# Reading an antibody interface with a DUF3343 protein, mutation by mutation

The target is a DUF3343 domain-containing protein from unclassified Bacillota, and the binder is an antibody Fv.

Target sequence: MERYLLVARSITHAQQMMKVLDRAGIRTRVLRASAELTGRGCGYTLEVAERNYAAAIRRLQDAQVEPVKIVRR

Starting design: VH: EVQLVESGGGLVQPGGSLRLSCATSGFNFDNFPMSWVRQPPGKALEWLGFIEDEDGGDTTEYSASVKGRFSISRDNSQSILYLQMNTLRAEDSATYYCARGFNSPGGLLYWGQGTSVTVSS VL: DIVMTQSPSSLAVSAGEKVTMSCKSSQSLLDSEIEINLLAWYQQKPGQSPKLLIYWASIRDSGVPDRFTGSGSGTDFTLTINGVQAEDLAVYYCKQDLDPYTFGGGTKLELK

Computed backbone of the complex, before any changes:
């Protein structure tokens, strides 16, 4: 039950990633993230399941809407 | 393209039962919670309940108006959502929609065309 | 359970006018963990299924025209149509997504 957190630079960036992943049939969950997790101010992340991670990253790369940081948990 | 198609509506007597189906395509059905929403003729939309995705254990939630009488299930192998309606009453007459959200939390992004249910003697 | 109240129940305006409609909830829709107002707006044209317009109180869904603006927070929310067009003839519903889900009673928009 491993998850990846796709860190966004802003809520707008999170929304862009959500749209890309929805079109790809990949569910995300929005989470608030601490400054320690992001390495910057408090922000937002999208949680994706491990089974979807490779596809999610490929789709975000193709759409040029990549996360600023990726955290496994 | 995402498609949702409801079926199974019709005329049923009070106290009867009916099962509605929502056939889905164009997305990974297993990954998304699904909702049922109804609309009586000329009246407002009413959310009835949802079923979680596979990661959420297919758990269900219902509005107070239908809890105990209606049940939601899903067949992930066939990508079909179901609504079992028991002990039907005249006030259950409505168009029934299935709908899919796009994120958790988020709005209901995709809707079917609806199927009509009429409960009358 | 969260009660959603929309006003007015209907209104009629001329094309090109600015329209506002209200949606009020019986308790705050701000999710304390993610700090997002969980309020959506839907448009239902005659004979059609509902269509999502706005989510998270103010974010337009893809393809929704700029004339639609959602605003508000907490318990008070507004949908604004700046320059109503003929194709905007519809009933507009708000829906809370906090616990579990509840629609408002709708606002019917009519064009003169």
């Amino acid at each position: 039950m491993e998850r990846y957190l796709l860190v966004a630079r802003s809520i707008t960036h999170a929304q862009q990633m959500m749209k890309v992943l929805d079109r790809a049939g990949i569910r995300t969950r929005v989470l608030r993230a601490s400054a320690e997790l992001t390495g910057r101010g408090c922000g937002y992340t999208l949680e994706v399941a491990e089974r979807n991670y490779a596809a999610a990253i490929r789709r975000l790369q193709d759409a040029q809407v990549e996360p600023v940081k990726i955290v496994r948990r | 393209e995402v498609q949702l198609v409801e079926s199974g509506g019709g005329l049923v007597q009070p106290g009867g039962s009916l099962r509605l189906s929502c056939a889905t395509s164009g997305f990974n059905f297993d990954n998304f919670p699904m909702s049922w929403v109804r609309q009586p003729p000329g009246k407002a939309l009413e959310w009835l309940g949802f079923i979680e995705d596979e990661d959420g254990g297919d758990t269900t939630e219902y509005s107070a108006s239908v809890k105990g009488r209606f049940s939601i299930s899903r067949d992930n192998s066939q990508s079909i959502l179901y609504l079992q309606m028991n002990t039907l009453r005249a006030e259950d007459s409505a168009t029934y929609y299935c709908a899919r959200g796009f994120n958790s939390p988020g709005g209901l992004l995709y809707w079917g065309q609806g199927t009509s249910v009429t409960v009358s003697s | 359970d969260i009660v959603m109240t929309q006003s007015p129940s209907s209104l009629a305006v001329s094309a090109g006018e600015k329209v506002t409609m209200s949606c009020k909830s019986s308790q705050s829709l701000l999710d304390s963990e993610i700090e997002i107002n969980l309020l959506a707006w839907y448009q239902q044209k005659p004979g059609q299924s509902p269509k999502l317009l706005i989510y998270w109180a103010s974010i337009r869904d893809s393809g929704v025209p700029d004339r639609f603006t959602g605003s508000g927070s907490g318990t008070d929310f507004t949908l604004t149509i700046n320059g109503v067009q003929a194709e905007d003839l519809a009933v507009y519903y708000c829906k809370q997504d906090l616990d579990p889900y509840t629609f408002g009673g709708g606002t019917k928009l009519e064009l003169k």

Numbering runs sequentially along each chain. Binder residues carry VH or VL, and residues without a chain label belong to the target. All structures and effects here come from computation, and none was measured in an experiment.

At the start, VH CDR-H1 and CDR-H2 gather around R27, with acidic side chains also reaching R3 and R51. CDR-H3 lies between the helix bearing M18 and D22 and the strand bearing T28 and V30. VL covers I11, Q15, V30 and Y44 and forms a salt bridge with R32. Each step mutates the best design so far, called the parent.

## VH D53->A and VL I59->F

VH D53 forms a salt bridge with R27, and VL I59 rests against Q15. What comes of shrinking one and enlarging the other?

The pair is predicted to be tolerated, with no clear change, so the parent stays. VH A53 hardly reaches R27, though VH D55 takes up a salt bridge there, and VL F59 extends to I11. Gains and losses may cancel.

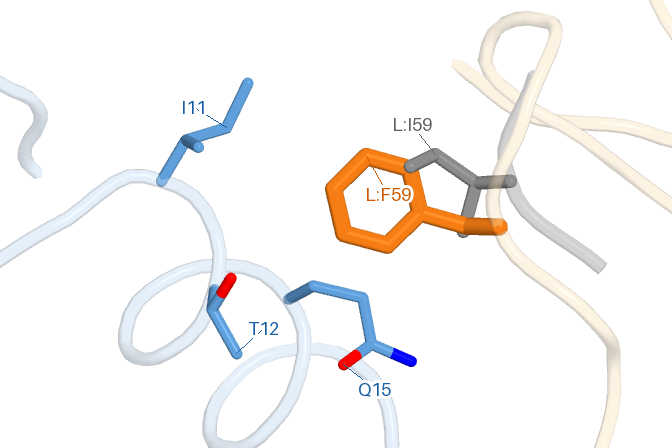
VL I59->F beside target I11, T12 and Q15, with the old side chain gray, the new one orange and target residues blue. Each close-up shows one of several predicted models, with close polar atoms joined by dashes; the description keeps to bonds found in a majority of the models.

## VH G56->Y

VH G56, in CDR-H2, has no lasting contact with the target. How does a large aromatic side chain fare here?

Predicted affinity rises, and this design becomes the parent. VH Y56 lies against R27 and R29 and hydrogen-bonds to E47. Aromatic rings pair well with arginine, and the added surface probably outweighs the loss of the VH D55 salt bridge to R3.

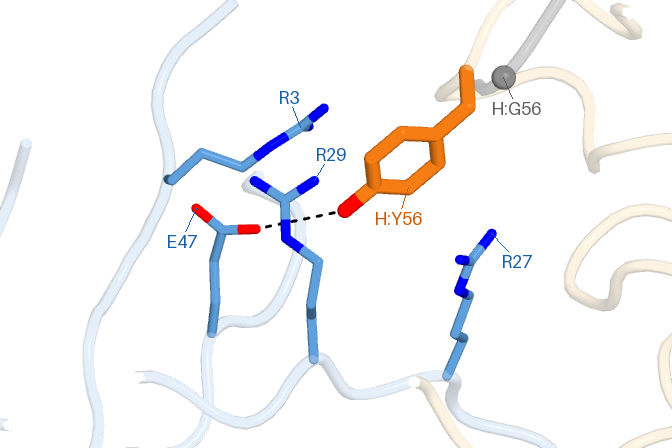
VH G56->Y with target R3, R27, R29 and E47.

## VH F32->T and VH E52->D

VH F32 covers G25 and R27, while VH E52 pairs with the charge of R27. What happens when both get smaller?

The result is a large predicted loss, and the pair is dropped. VH D52 keeps the salt bridge, and VH T32 hydrogen-bonds to the G25 backbone, but the ring's packing is gone. That may be the main cost, although the shorter acid could contribute.

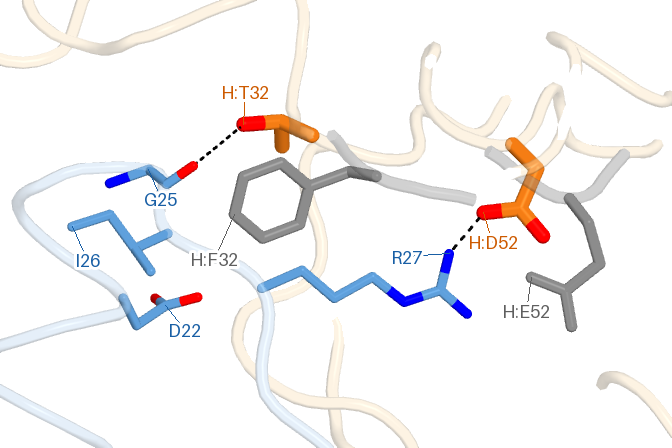
VH F32->T and VH E52->D near target G25, I26 and R27.

## VH D53->Q and VH F102->L

VH D53 pairs with R27, and VH F102 lies across M18, K19 and D22 on the helix. Can a neutral amide and a leucine do their jobs?

This variant underperforms in silico and is set aside. VH Q53 still hydrogen-bonds to R27, but VH L102 only grazes D22. Leucine seems too small to cover this stretch of helix.

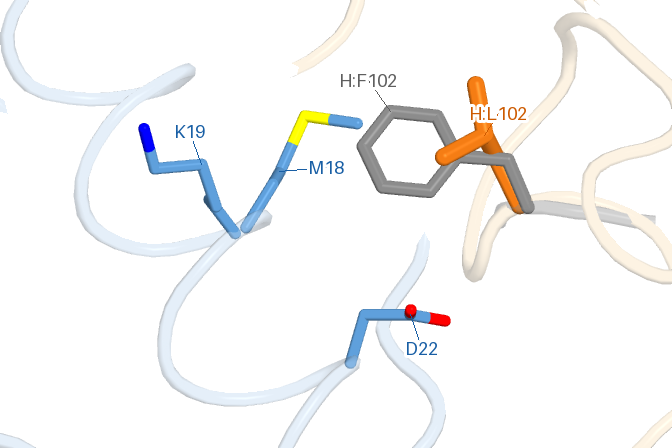
VH F102->L beside target M18, K19 and D22.

## VH E54->D and VH S104->K

VH E54 makes no steady contact, whereas VH S104 forms backbone hydrogen bonds with T28 and V30. What do a shorter acid and a lysine bring?

Predicted affinity falls, leaving the parent in place. VH D54 makes no steady contact either, and VH K104 loses the backbone pairing. A positive charge between R27 and R29 is probably unwelcome.

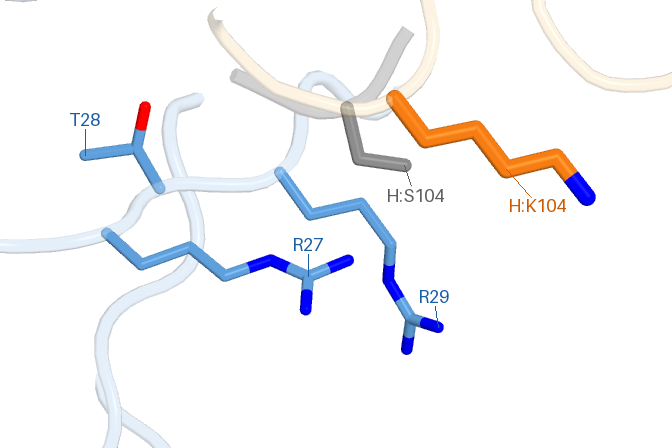
VH S104->K beside target R27, T28 and R29.

## VH F102->L and VH N103->S

Next to the VH F102 ring on the helix, VH N103 touches M18 and hydrogen-bonds to T28. How does leucine fare with serine as its neighbor?

The combination is predicted to be damaging and is not kept. VH S103 finds hydrogen bonds to M18, D22 and T28, but VH L102 again has little hold on the helix. The new polar contacts apparently cannot replace the ring.

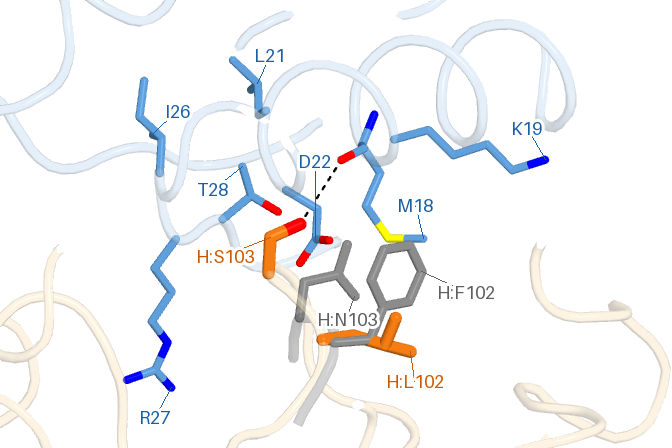
VH F102->L and VH N103->S among target M18, K19, D22 and T28.

## VH N31->D and VH D53->S

VH N31 hydrogen-bonds to R51 and the G25 backbone, and VH D53 pairs with R27. What follows from moving a negative charge from CDR-H2 to CDR-H1?

There is a predicted gain, and both mutations enter the parent. VH D31 forms a salt bridge with R51 and hydrogen bonds to N52 and R27, while VH S53 hydrogen-bonds to R27. Since VH E52 already serves R27, the charge may be better spent on R51.

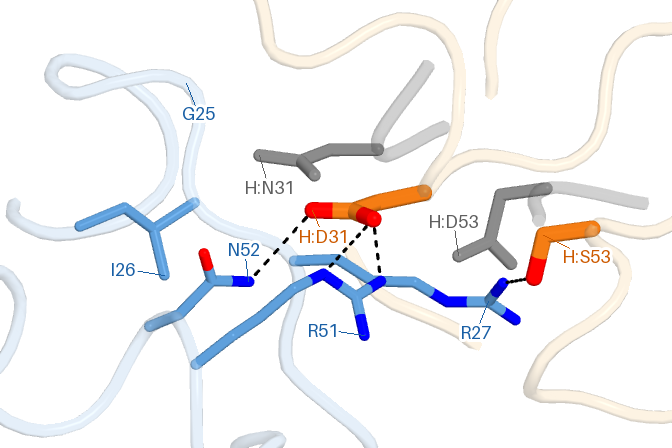
VH N31->D and VH D53->S with target R27, R51 and N52.

## VH F102->R and VL S62->Q

VH F102 lies over M18, K19 and D22, and VL S62 only brushes K19 and R23. How do longer polar side chains compare?

They underperform in silico, so neither is retained. VH R102 forms a salt bridge with D22 and VL Q62 hydrogen-bonds to R23, but the ring's cover of M18 disappears. Exposed polar contacts compete with water and may be worth less than that packing.

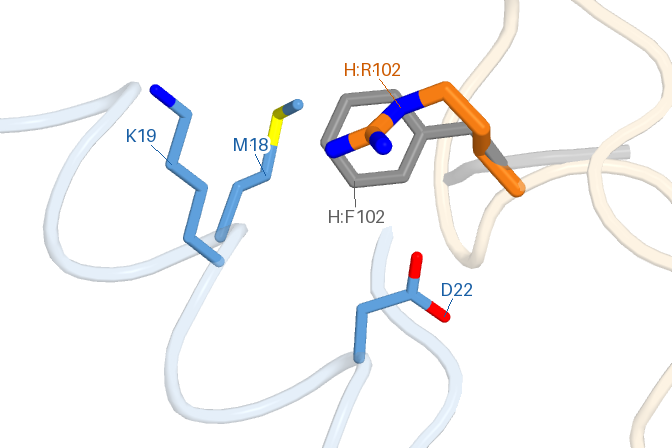
VH F102->R beside target M18, K19 and D22.

## VH Y56->Q and VH S104->P

VH Y56 leans on R27 and R29, and the VH S104 backbone bonds to V30. What do glutamine and proline make of these sites?

Predicted affinity falls, and the parent stands. VH Q56 hydrogen-bonds to R29 but leaves R27, while VH P104 loses the bond to V30. Proline has no backbone NH and restricts the loop, so it plausibly pairs poorly with a strand.

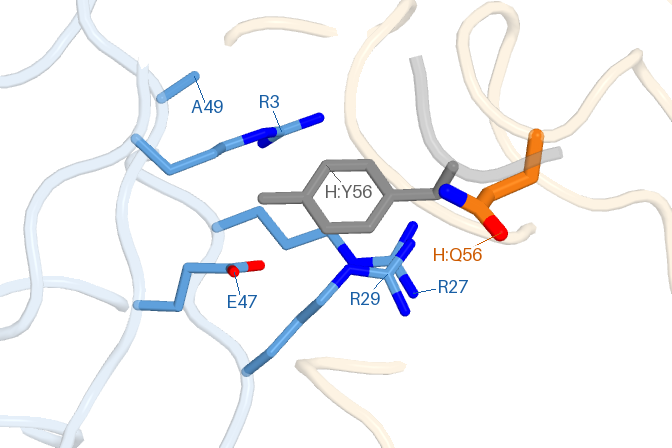
VH Y56->Q with target R3, R27, R29 and E47.

## VH S104->D and VL P100->L

VH S104 holds V30 through its backbone, and VL P100 in CDR-L3 has no steady target contact. What do an aspartate and a leucine change?

The pair is predicted to be advantageous and carries forward. VH D104 forms a salt bridge with R27, touches R29 and pairs its backbone with T28 and V30. An acid likely suits these flanking arginines. VL L100 stays off the target, though an indirect effect is possible.

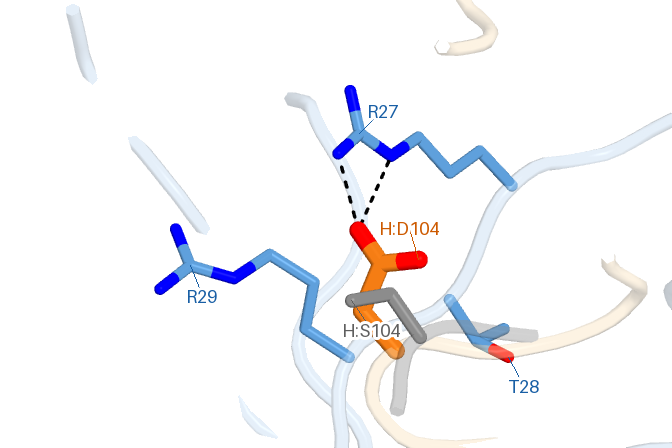
VH S104->D beside target R27, T28 and R29.

## VH F102->Y

VH F102 now contacts M18 and D22. Does a single added hydroxyl matter?

It brings a predicted loss, and phenylalanine stays. VH Y102 still covers both residues and also reaches K19, so its contacts do not explain the result. Elsewhere, VH Y56 loses a hydrogen bond to R29.

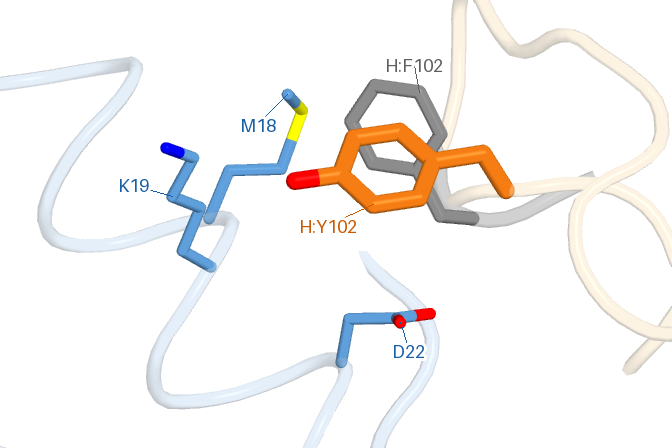
VH F102->Y beside target M18, K19 and D22.

## VH F102->V and VH D104->R

VH F102 rests on the helix, while VH D104 holds R27 and the strand. What happens with a small branched residue and a reversed charge?

Predicted affinity falls sharply, and both are discarded. The new side chains scarcely meet the target, and VH N103 between them loses M18 and T28. Reduced packing and charge repulsion probably combine to loosen CDR-H3.

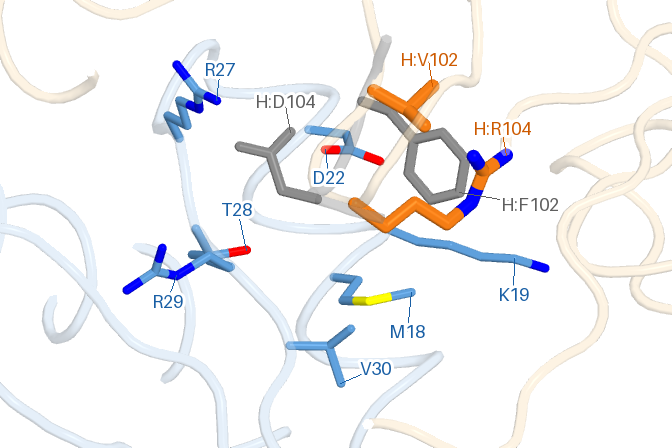
VH F102->V and VH D104->R with target M18, D22, R27 and R29.

## VH R100->Y and VL Y55->F

VH R100 forms a salt bridge with D22. VL Y55, a framework residue, touches M18 and hydrogen-bonds to Q15. Can these aromatic replacements serve instead?

The design underperforms in silico and goes no further. VH Y100 makes no lasting contact, and VL F55 keeps M18 but loses Q15. D22 also ends up close to the like charge of VL D61, which may add to the cost.

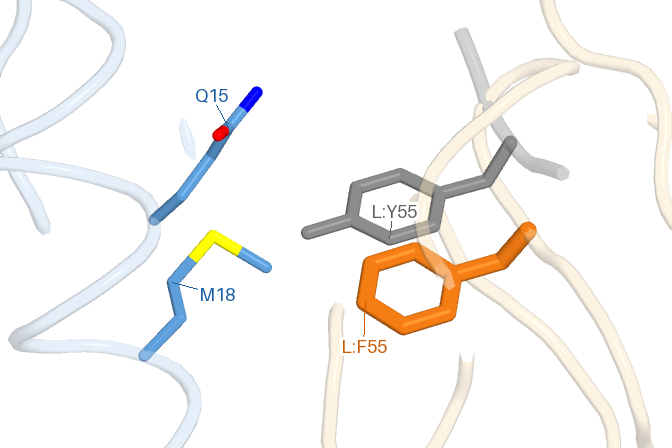
VL Y55->F beside target Q15 and M18.

## VH F27->L and VH F32->W

VH F27 just skims G25, while VH F32 spans G25, I26 and R27. How does redistributing bulk in CDR-H1 play out?

It is predicted to be damaging, so the parent is unchanged. VH L27 has no steady contact, and VH W32 keeps I26 and R27 but gives up G25. Tryptophan may fit less snugly, or VH F27 may help shape the loop.

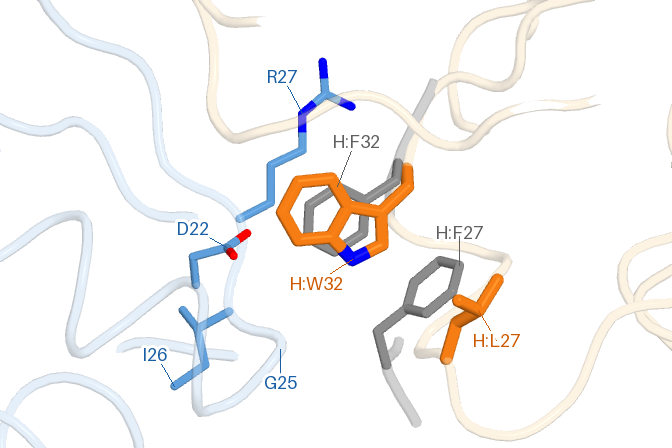
VH F27->L and VH F32->W near target G25, I26 and R27.

## VL D61->E

VL D61 forms a salt bridge with K19. What does one extra methylene do?

Predicted affinity holds about level, and the mutation is not adopted. VL E61 has no steady target contact, which suggests that this salt bridge contributes little.

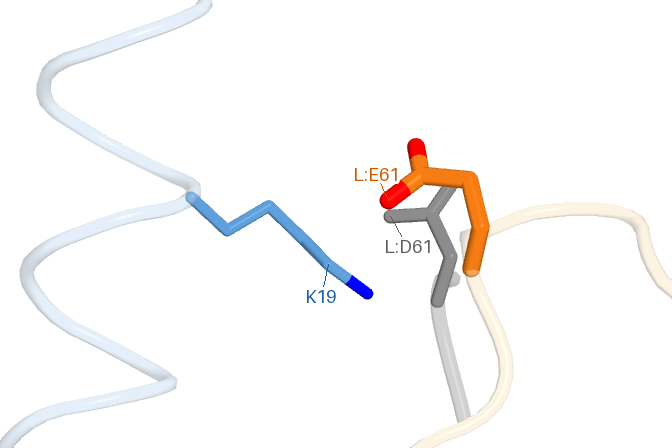
VL D61->E beside target K19.

## VL I36->L and VL I59->F

VL I36 sits against Y44, and VL I59 against Q15. How does phenylalanine fare alongside a change in branching?

This pair outperforms the parent in silico and replaces it. VL L36 keeps Y44, VL F59 adds I11, and VH N103 gains hydrogen bonds to the R29 and V30 backbone. Nonpolar fit probably improves, but VL I59->F earlier belonged to a neutral pair, and neither mutation is tested alone.

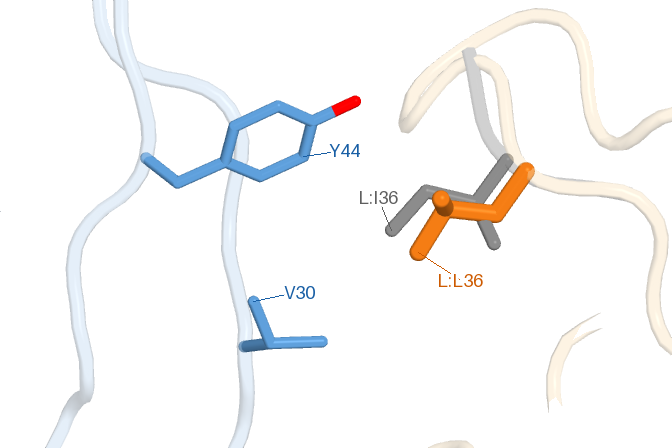
VL I36->L beside target V30 and Y44.

## VH D55->G

VH D55 touches M1 and forms salt bridges with R3 and R51. What is the effect of removing its side chain?

The change is predicted to be tolerated, without a clear gain, so aspartate remains. VH G55 offers only a backbone hydrogen bond to R3. The lost salt bridges may matter little, perhaps because VH D31 also pairs with R51.

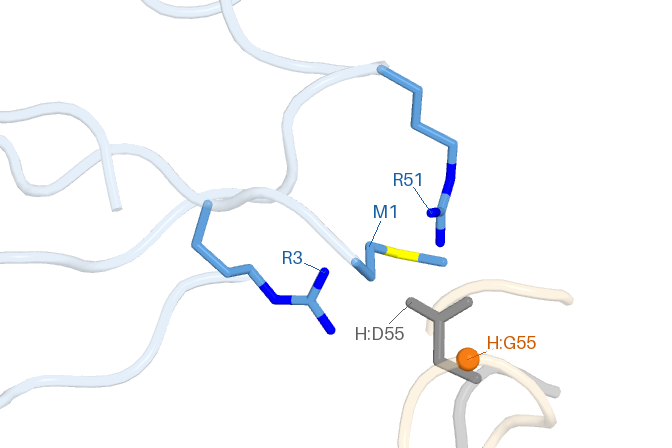
VH D55->G with target M1, R3 and R51.

## VH S53->T and VH D104->K

VH S53 hydrogen-bonds to R27, and VH D104 pairs with both R27 and the strand backbone. What do threonine and lysine do here?

The outcome is a predicted loss, and the parent is kept. VH T53 loses the hydrogen bond, and VH K104 makes only glancing contacts. As with the earlier basic residues at this position, repulsion from R27 and R29 is a likely cause.

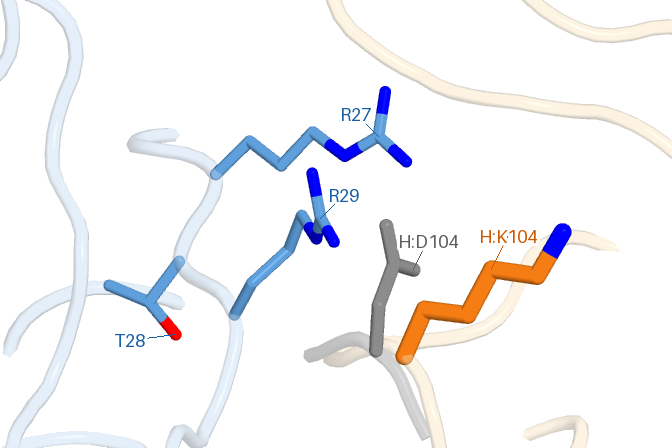
VH D104->K beside target R27, T28 and R29.

## The resulting design

The best design carries VH N31->D, D53->S, G56->Y and S104->D, with VL I36->L, I59->F and P100->L. It far outperforms the starting design in silico, and its interface is modelled with confidence.

Final design: VH: EVQLVESGGGLVQPGGSLRLSCATSGFNFDDFPMSWVRQPPGKALEWLGFIESEDYGDTTEYSASVKGRFSISRDNSQSILYLQMNTLRAEDSATYYCARGFNDPGGLLYWGQGTSVTVSS VL: DIVMTQSPSSLAVSAGEKVTMSCKSSQSLLDSEIELNLLAWYQQKPGQSPKLLIYWASFRDSGVPDRFTGSGSGTDFTLTINGVQAEDLAVYYCKQDLDLYTFGGGTKLELK

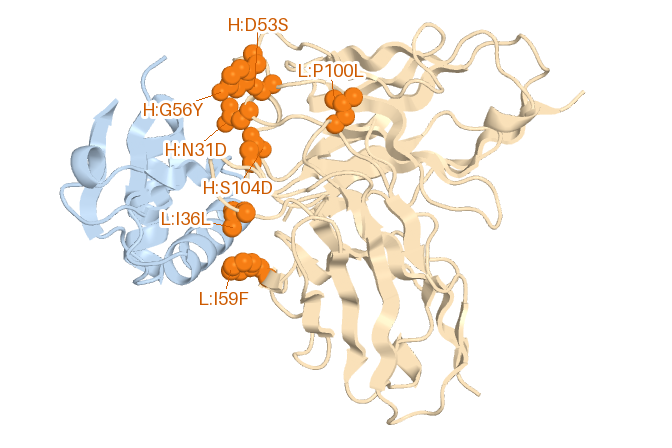
The whole final complex, with the target pale blue, the binder pale orange and side chains that differ from the start as orange spheres.

## What this target wants from a binder

The predictions favor acidic, polar and aromatic partners for the target's arginines. R27 is the hub, met by VH E52 and VH D104, a small hydroxyl at VH S53 and a ring at VH F32. VH D31 serves R51, and VH Y56 serves R29. Backbone pairing between CDR-H3 and T28 and V30 also appears valuable.

On the helix, they favor VH F102 over M18, VH R100 opposite D22 and VL Y55 beside Q15. Nonpolar VL L36, VL W56 and VL F59 cover Y44, V30 and I11.

The predictions argue against lysine, arginine or proline at VH 104 and against replacing VH F32 or VH F102, although among these only VH F102->Y is tested alone. Salt bridges are not all equal: those of VH D55 and VL D61 can be lost with little predicted effect.